Side-chain replacements in a minibinder against an arsenate reductase family protein

The target was an arsenate reductase family protein from Amygdalobacter indicium.

Target sequence: MTLYAYRACSTCRRAEKWLQEHQIDYNFVSVKTANLQTSDIVRWQKLSNLPLKRFFNTSGQVYRRLNLKDKLATLTEDEQRQILISDGMLLKRPILVAENFVLVGFQEAEWAAKLDKLA

Starting binder: GESEEEREIKAIRKEFKKNKKAVKMLKKLKKQGKSKKEAKKIMKGHADEIGMEKDEVDFFVDEFMDEN

Structure prediction before any mutation:
Amino acid sequence: MTLYAYRACSTCRRAEKWLQEHQIDYNFVSVKTANLQTSDIVRWQKLSNLPLKRFFNTSGQVYRRLNLKDKLATLTEDEQRQILISDGMLLKRPILVAENFVLVGFQEAEWAAKLDKLA
Amino acid sequence: GESEEEREIKAIRKEFKKNKKAVKMLKKLKKQGKSKKEAKKIMKGHADEIGMEKDEVDFFVDEFMDEN
């Protein structure tokens, strides 16, 4: 499993601590240095069953500076994915990517429901 | 050699030091004798003003509060 995260994000540190306490192995990938393609986002949408908007860091400075709250609805999904991968600070974090599921954002109850069956 | 994590943390610290509003606010809180817990609470209340995400404030205070 791969954890896409930001090292200066307290929510990401909480997710790492939870995984470690539950003895779940993972690879850390920084959102700032990840070499993502739009096809990765398409795959993650399918595995999470989440809309594309859930993958944006809507509280982030880059998101606000680009005025994406007003712009996203005017763009195709392909255009939105291009914007999303253009700057790692736009990506919602953490994201946990497994073979057959993807979790976006850290919610302990959701992560427990998906991951306790693997322990 | 330096690990990837160490390189990334150094890069993040370098970017945070460029944030003059955040650095100035932390220095003021240090002079006032605020604890890390107090500084985190105060700076999160000003996160938009200082151009930081609330989650970044915790890291910033932890990394820089104990420096000279």

All structures and binding effects described here came from computation, and none was measured.

The first step was Asp48→Asn in helix 3 of the binder, where the aspartate formed a salt bridge with the target's Arg64. In silico, the variant's affinity was on par with that of the starting design, which remained the baseline. Asn48 still reached Arg64, now through a hydrogen bond. A neutral polar partner apparently served this arginine about as well as a charged one.

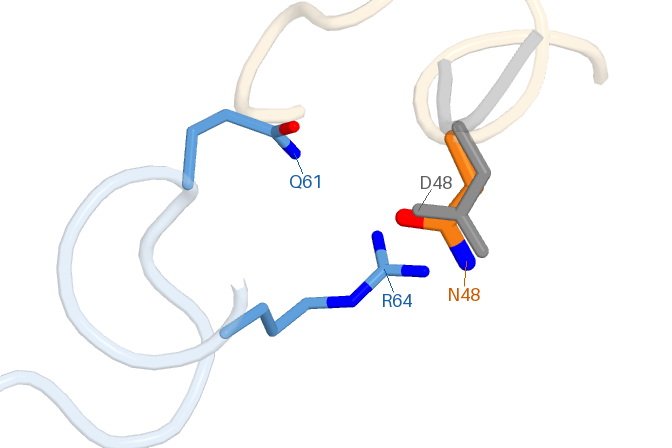
Asp48→Asn beside the target's Gln61 and Arg64, with the old side chain in gray, the new one in orange and target residues in blue. These views use one predicted model apiece and draw its polar contacts as dashes; the text follows the consensus of the predictions, so the two can differ.

The second step combined Glu5→Thr, Ile12→Val, Glu53→Trp and Phe59→Trp. On the target, Glu5 had paired with Arg7, Ile12 had rested on Tyr6 and Ala8, Glu53 had engaged Asn57, Gly60 and Arg93, and Phe59 had lain against Arg7, Ala8 and Arg13. Together, the replacements were a large setback for predicted binding and were dropped. The variant had no reliable placement on the target. Lost charges and added bulk could both have mattered, but no single replacement could be blamed.

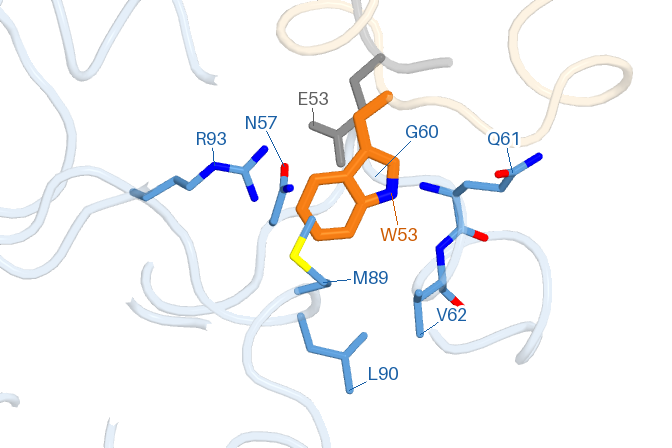
Glu53→Trp near the target's Asn57, Gly60, Gln61 and Arg93.

The third step made Ile12→Glu, at the helix 1 position that contacted the target's Tyr6 and Ala8. This greatly weakened predicted binding, and the isoleucine stayed. No dependable complex emerged. A carboxylate is costly to remove from water, so it was probably a poor substitute for a hydrocarbon against an aromatic ring and a methyl group.

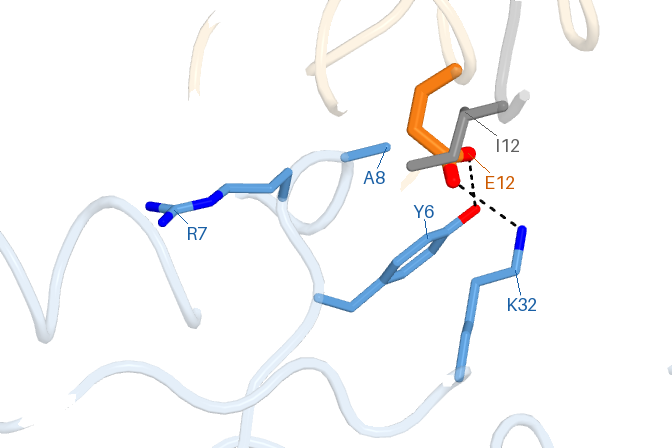
Ile12→Glu with the target's Tyr6, Arg7, Ala8 and Lys32.

The fourth step was Glu53→Gln, in the binder's loop between helices 3 and 4. The glutamate had hydrogen-bonded to the target's Asn57, packed against Gly60 and formed a salt bridge with Arg93. With this replacement, the binder was expected to bind worse, so the baseline stood. Gln53 kept the Gly60 contact and hydrogen-bonded to Asn57, Ser59 and Arg93, while the binder's Asp55 picked up a salt bridge to Arg93. The result suggested that neutral hydrogen bonds could not stand in for a negative charge at position 53.

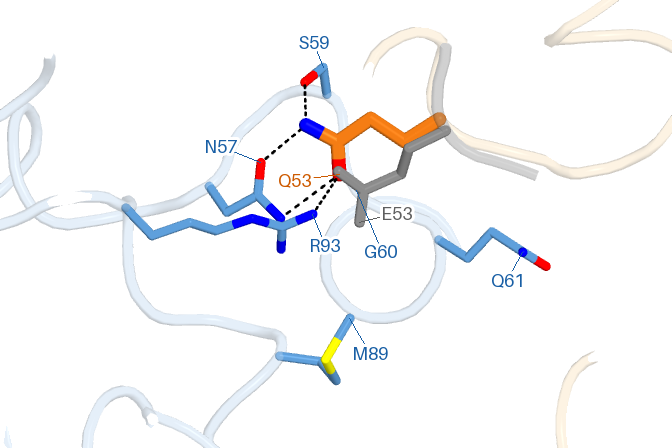
Glu53→Gln among the target's Asn57, Ser59, Gly60 and Arg93.

The fifth step, Glu8→Asp, shortened a helix 1 side chain that lay against the target's Arg7, formed a salt bridge with it and hydrogen-bonded to Ser30. Predicted affinity stood above that of the baseline, and the variant took its place. Asp8 kept its hold on Arg7 but let go of Ser30. The binder's Asp55 also paired with Arg93, although that had happened in the unsuccessful fourth step too. Possibly the shorter, less flexible acid held the arginine at a lower cost in lost motion.

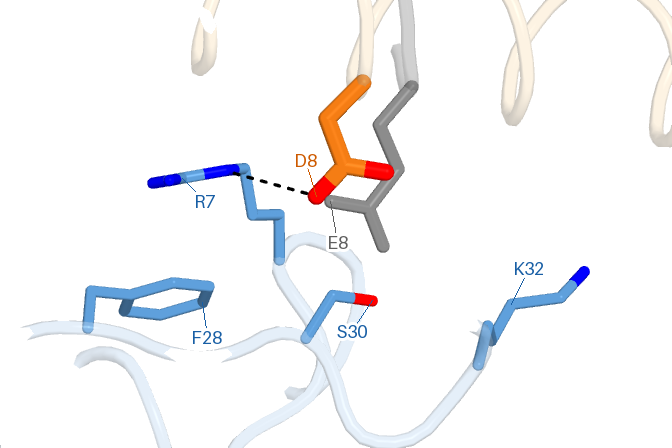
Glu8→Asp with the target's Arg7, Phe28, Ser30 and Lys32.

The sixth step made Phe16→Ser in helix 1, where the ring had rested on the target's Ala8. The variant's computed affinity declined sharply relative to the baseline, and it was discarded. Its position on the target was uncertain. A small polar residue may have left a gap in the nonpolar packing, either at the interface or within the binder.

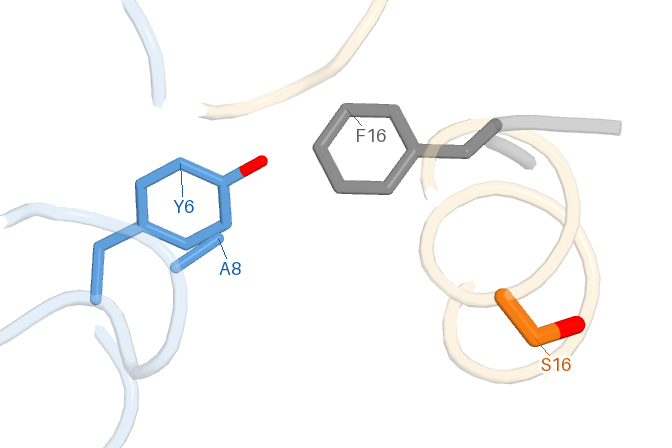
Phe16→Ser near the target's Tyr6 and Ala8, with the variant laid onto the earlier design's pose.

The seventh step was Glu5→Leu. Near the start of helix 1, the glutamate had both packed against the target's Arg7 and paired with its charge. Introduced into this binder, the leucine was a major setback for modelled binding and was not kept. It still lay against Arg7 but could not form a salt bridge. Nonpolar contact alone was apparently a poor exchange for an acid near this arginine.

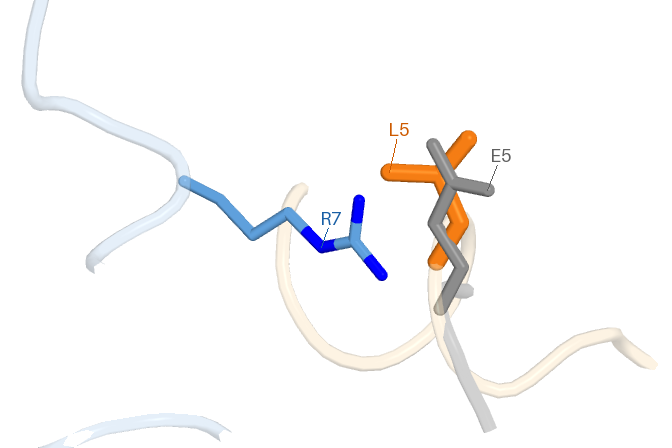
Glu5→Leu beside the target's Arg7.

The eighth step tried Phe16→Ile, again replacing the ring that touched the target's Ala8. This left predicted binding about unchanged, and the baseline kept phenylalanine. Ile16 made no lasting contact with the target, while the binder's Met52 and Glu53 gained contacts with Gln61. Set beside the serine result, this suggested that hydrophobic bulk at position 16 mattered more than touching Ala8.

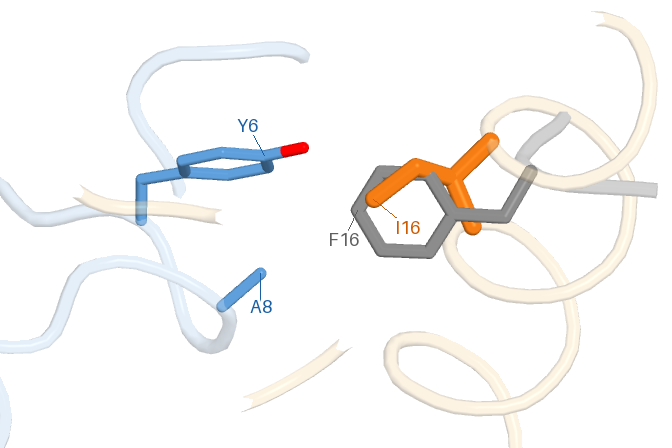
Phe16→Ile near the target's Tyr6 and Ala8.

The ninth step, Glu53→Asp, shortened the loop residue that engaged the target's Asn57, Gly60 and Arg93. With this replacement, the binder was predicted to bind better, and Asp53 joined Asp8 in the baseline. The aspartate kept those contacts and added a hydrogen bond to the backbone of the target's Gln61, and the binder's Met52 also gained a backbone hydrogen bond with that residue. The shorter acid probably drew the loop closer without giving up its charge. The binder's Glu5 lost its salt bridge to Arg7, so that particular pairing could not fully explain the seventh step.

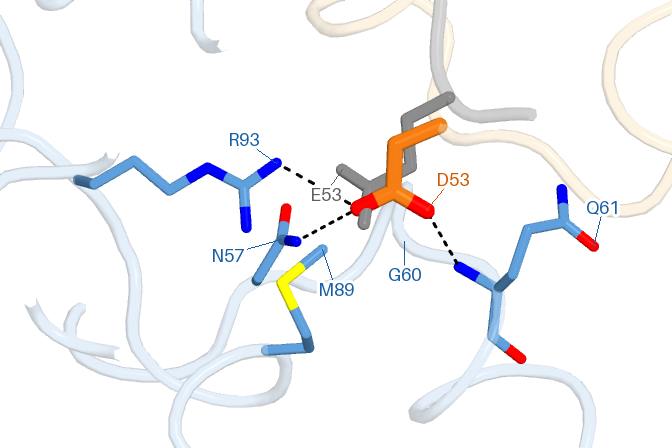
Glu53→Asp among the target's Asn57, Gly60, Gln61 and Arg93.

The tenth step combined Asp8→Glu, Asp48→Asn, Asp53→Glu and Met65→Phe. On the target, Asp8 had held Arg7, Asp48 had bonded to Gln61 and Arg64, and Asp53 had engaged Asn57, Gly60, Gln61 and Arg93, whereas Met65 had no regular partner. Computed affinity stood below that of the baseline, which was retained. Both glutamates kept their salt bridges, Asn48 hydrogen-bonded only to Arg64, and Phe65 stayed off the target. Undoing both earlier gains was a plausible cause, though the replacements were not separated here.

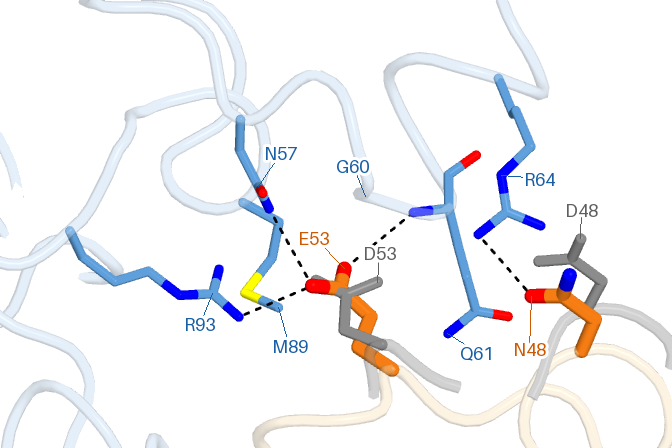
Asp53→Glu and Asp48→Asn with the target's Asn57, Gly60, Gln61, Arg64 and Arg93.

The eleventh step made Ile50→Leu in helix 3, at a position with no persistent target contact. In silico, the variant's affinity fell far below that of the baseline, and it was set aside. Leu50 made no such contact either, yet the binder's Asp8 lost its packing on Arg7, Ile12 left Tyr6, and Asp55 lost a backbone hydrogen bond to Ser10. The different branching may have shifted the binder's helices, affecting the interface indirectly.

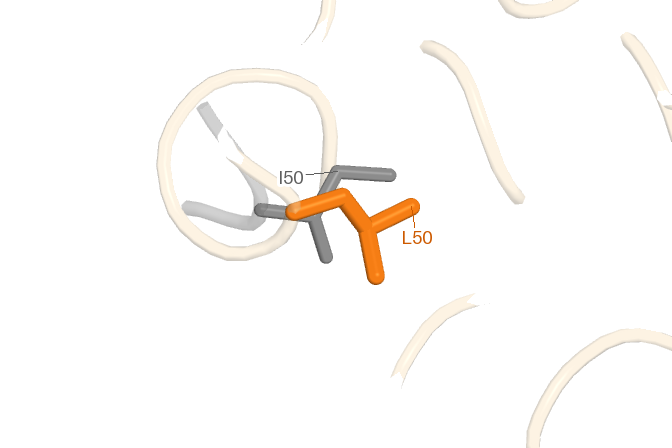
Ile50→Leu, with no target residue close enough to be drawn.

The twelfth step joined Asp8→Glu, Met43→Leu, Asp53→Glu and Asn68→Asp. Asp8 had paired with the target's Arg7 and Asp53 had sat among Asn57, Gly60, Gln61 and Arg93, while Met43 and Asn68 had no consistent contacts. The set was a severe setback for predicted binding and was rejected. The glutamates again kept their salt bridges, and Leu43 and Asp68 stayed off the target, but binder positions 48, 52 and 53 all lost their hydrogen bonds to Gln61. That loosening may have contributed, although it could not be assigned to one replacement.

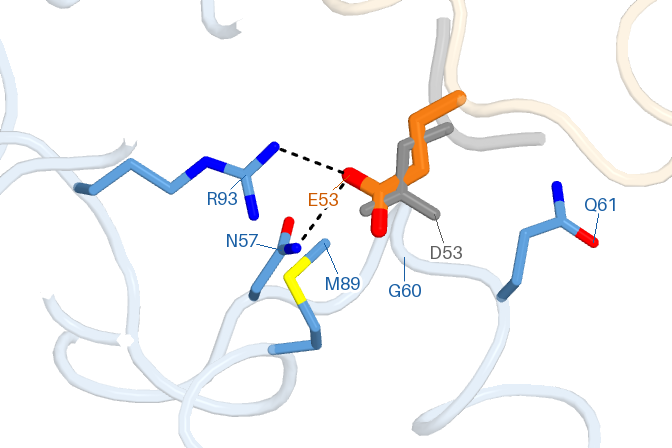
Asp53→Glu near the target's Asn57, Gly60, Gln61 and Arg93.

The thirteenth step brought together Glu4→Leu, Phe16→Met, Ala47→Gly and Asp53→Glu. Glu4 had grazed the target's Arg7, Phe16 had rested on Ala8, Ala47 had brushed Gln61, and Asp53 had held its site between Asn57 and Arg93. These replacements greatly weakened modelled binding, and none was carried forward. Leu4 lost touch with the target and Met16 only just reached Ala8. Gly47 gained a backbone hydrogen bond to Gln61, while Glu53 lost its bond to that residue. The longer acid was again a suspect, as was a helix-destabilizing glycine, but the causes could not be disentangled.

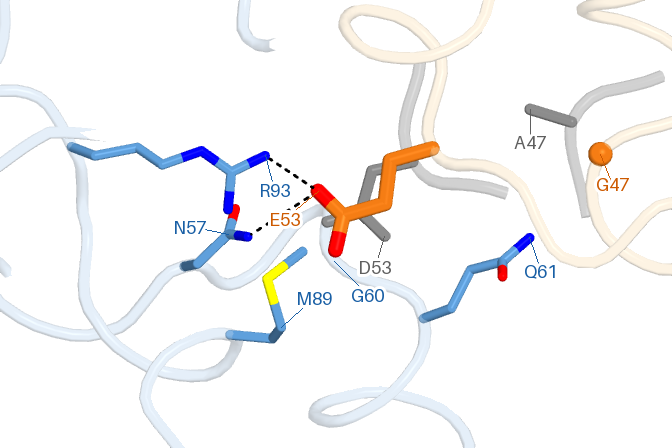
Asp53→Glu and Ala47→Gly with the target's Asn57, Gly60, Gln61 and Arg93.

The fourteenth step was Glu56→Lys in helix 4, where the glutamate lay against the target's Tyr6 and hydrogen-bonded to it. With lysine there, the binder was expected to bind far worse, so Glu56 remained. No trustworthy binding arrangement was found. Lysine cannot accept a hydrogen bond from the tyrosine hydroxyl, and its positive charge was probably unwelcome near the target's Arg93.

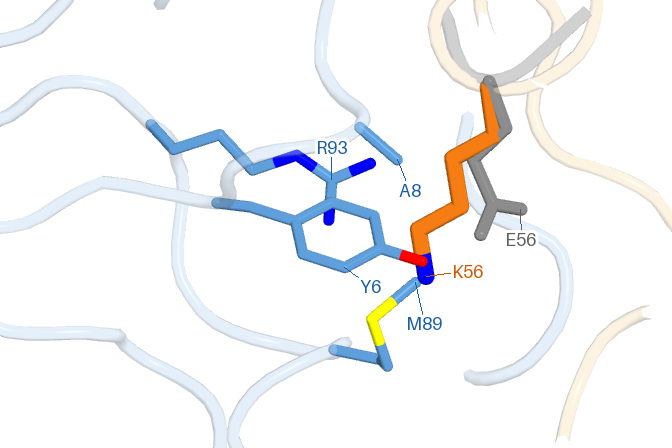
Glu56→Lys near the target's Tyr6, Ala8, Met89 and Arg93, with the variant laid onto the earlier design's pose.

The fifteenth step combined Phe16→Leu, Lys28→Glu, Ile50→Leu and Gly51→Asp. Phe16 had contacted the target's Ala8 and the loop residue Gly51 had skimmed Gln61, while Lys28 in helix 2 and Ile50 had no stable target contact. Predicted affinity stood above that of the baseline, and all four replacements were carried forward. Asp51 formed a new salt bridge with the target's Arg65, whereas Leu16, Glu28 and Leu50 stayed off the target. Elsewhere, the binder's Glu4 paired with Arg7 and Ile9 packed against it, Ile12 left Ala8, and Glu5 came near the like-charged Glu16 of the target. The Arg65 bridge was an attractive explanation, but it was never tested alone. Leu50 had been harmful by itself, so its effect was either outweighed or altered by the other replacements.

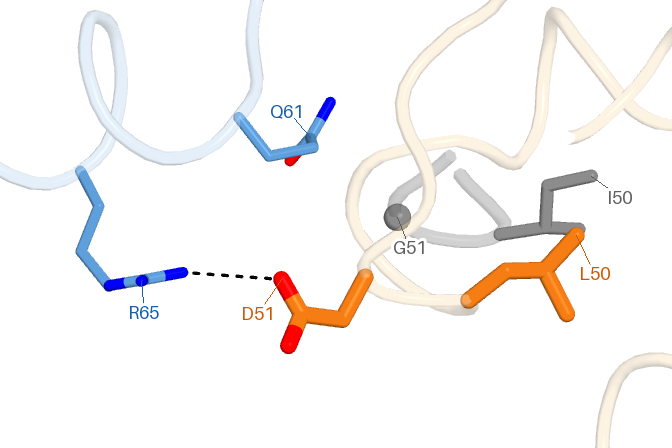
Gly51→Asp and Ile50→Leu with the target's Gln61 and Arg65.

The sixteenth step, Glu56→Ser, replaced the acid that packed against and hydrogen-bonded to the target's Tyr6. The variant's computed affinity dropped steeply relative to the baseline, and the glutamate was kept. Ser56 hydrogen-bonded to the backbone of the target's Ala8 instead and no longer touched Tyr6. Taken with the lysine result, this suggested that the position needed both the reach and the carboxylate of glutamate.

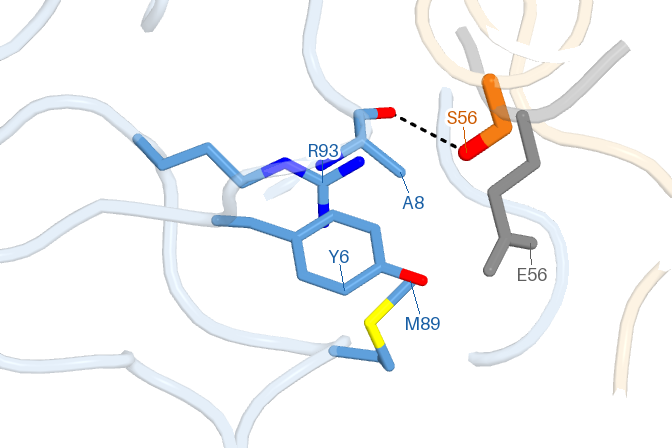
Glu56→Ser with the target's Tyr6, Ala8, Met89 and Arg93.

The seventeenth step made Ile12→Val, at a residue that now packed against the target's Tyr6 and Arg7. On its own, this replacement was a large setback for predicted binding, and the baseline was unchanged. Val12 only grazed Tyr6, Arg7 and Ala8, and the binder's Glu4 lost its salt bridge to Arg7. Since both glutamate and valine had fared badly here, the site seemed to require a nonpolar side chain long enough to fill it.

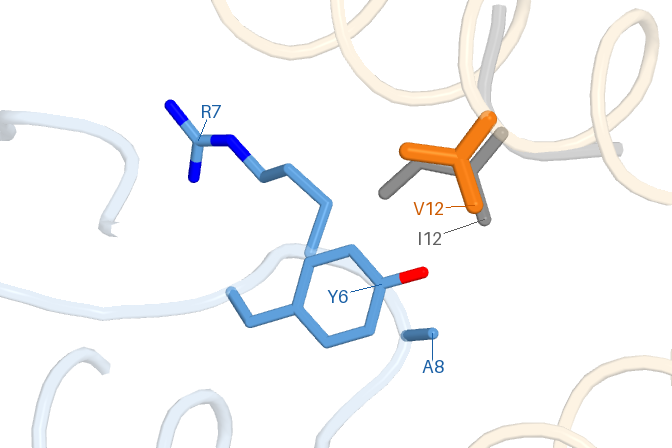
Ile12→Val beside the target's Tyr6, Arg7 and Ala8.

The best design overall came from the fifteenth step and carried Glu8→Asp, Phe16→Leu, Lys28→Glu, Ile50→Leu, Gly51→Asp and Glu53→Asp. It was predicted to bind far better than the starting design, with a confidently modelled interface.

Final binder: GESEEERDIKAIRKELKKNKKAVKMLKELKKQGKSKKEAKKIMKGHADELDMDKDEVDFFVDEFMDEN

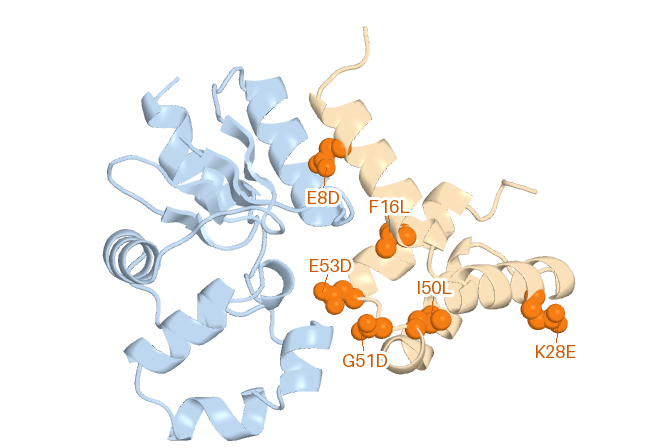
The whole final complex, with the target in pale blue, the binder in pale orange and the side chains that differ from the start as orange spheres.

The predictions favored a binder that met this target's arginines with acids. Binder residues Glu4 and Asp8 paired with Arg7, Asp48 with Arg64, Asp51 with Arg65, and Asp53 and Asp55 with Arg93. The short aspartate was preferred to glutamate at positions 8 and 53, whereas position 48 tolerated a neutral amide. Around the target's Tyr6, Arg7 and Ala8, the predictions favored close packing, with isoleucine at binder position 12 and glutamate at 56, supported by Ile9 and Phe59. Position 16 appeared to need a sizeable hydrophobic residue even without target contact. The changes to avoid were a smaller or charged residue at 12, serine at 16, leucine at 5, loss of the charge at 53, a short or positive side chain at 56, and leucine at 50 on its own.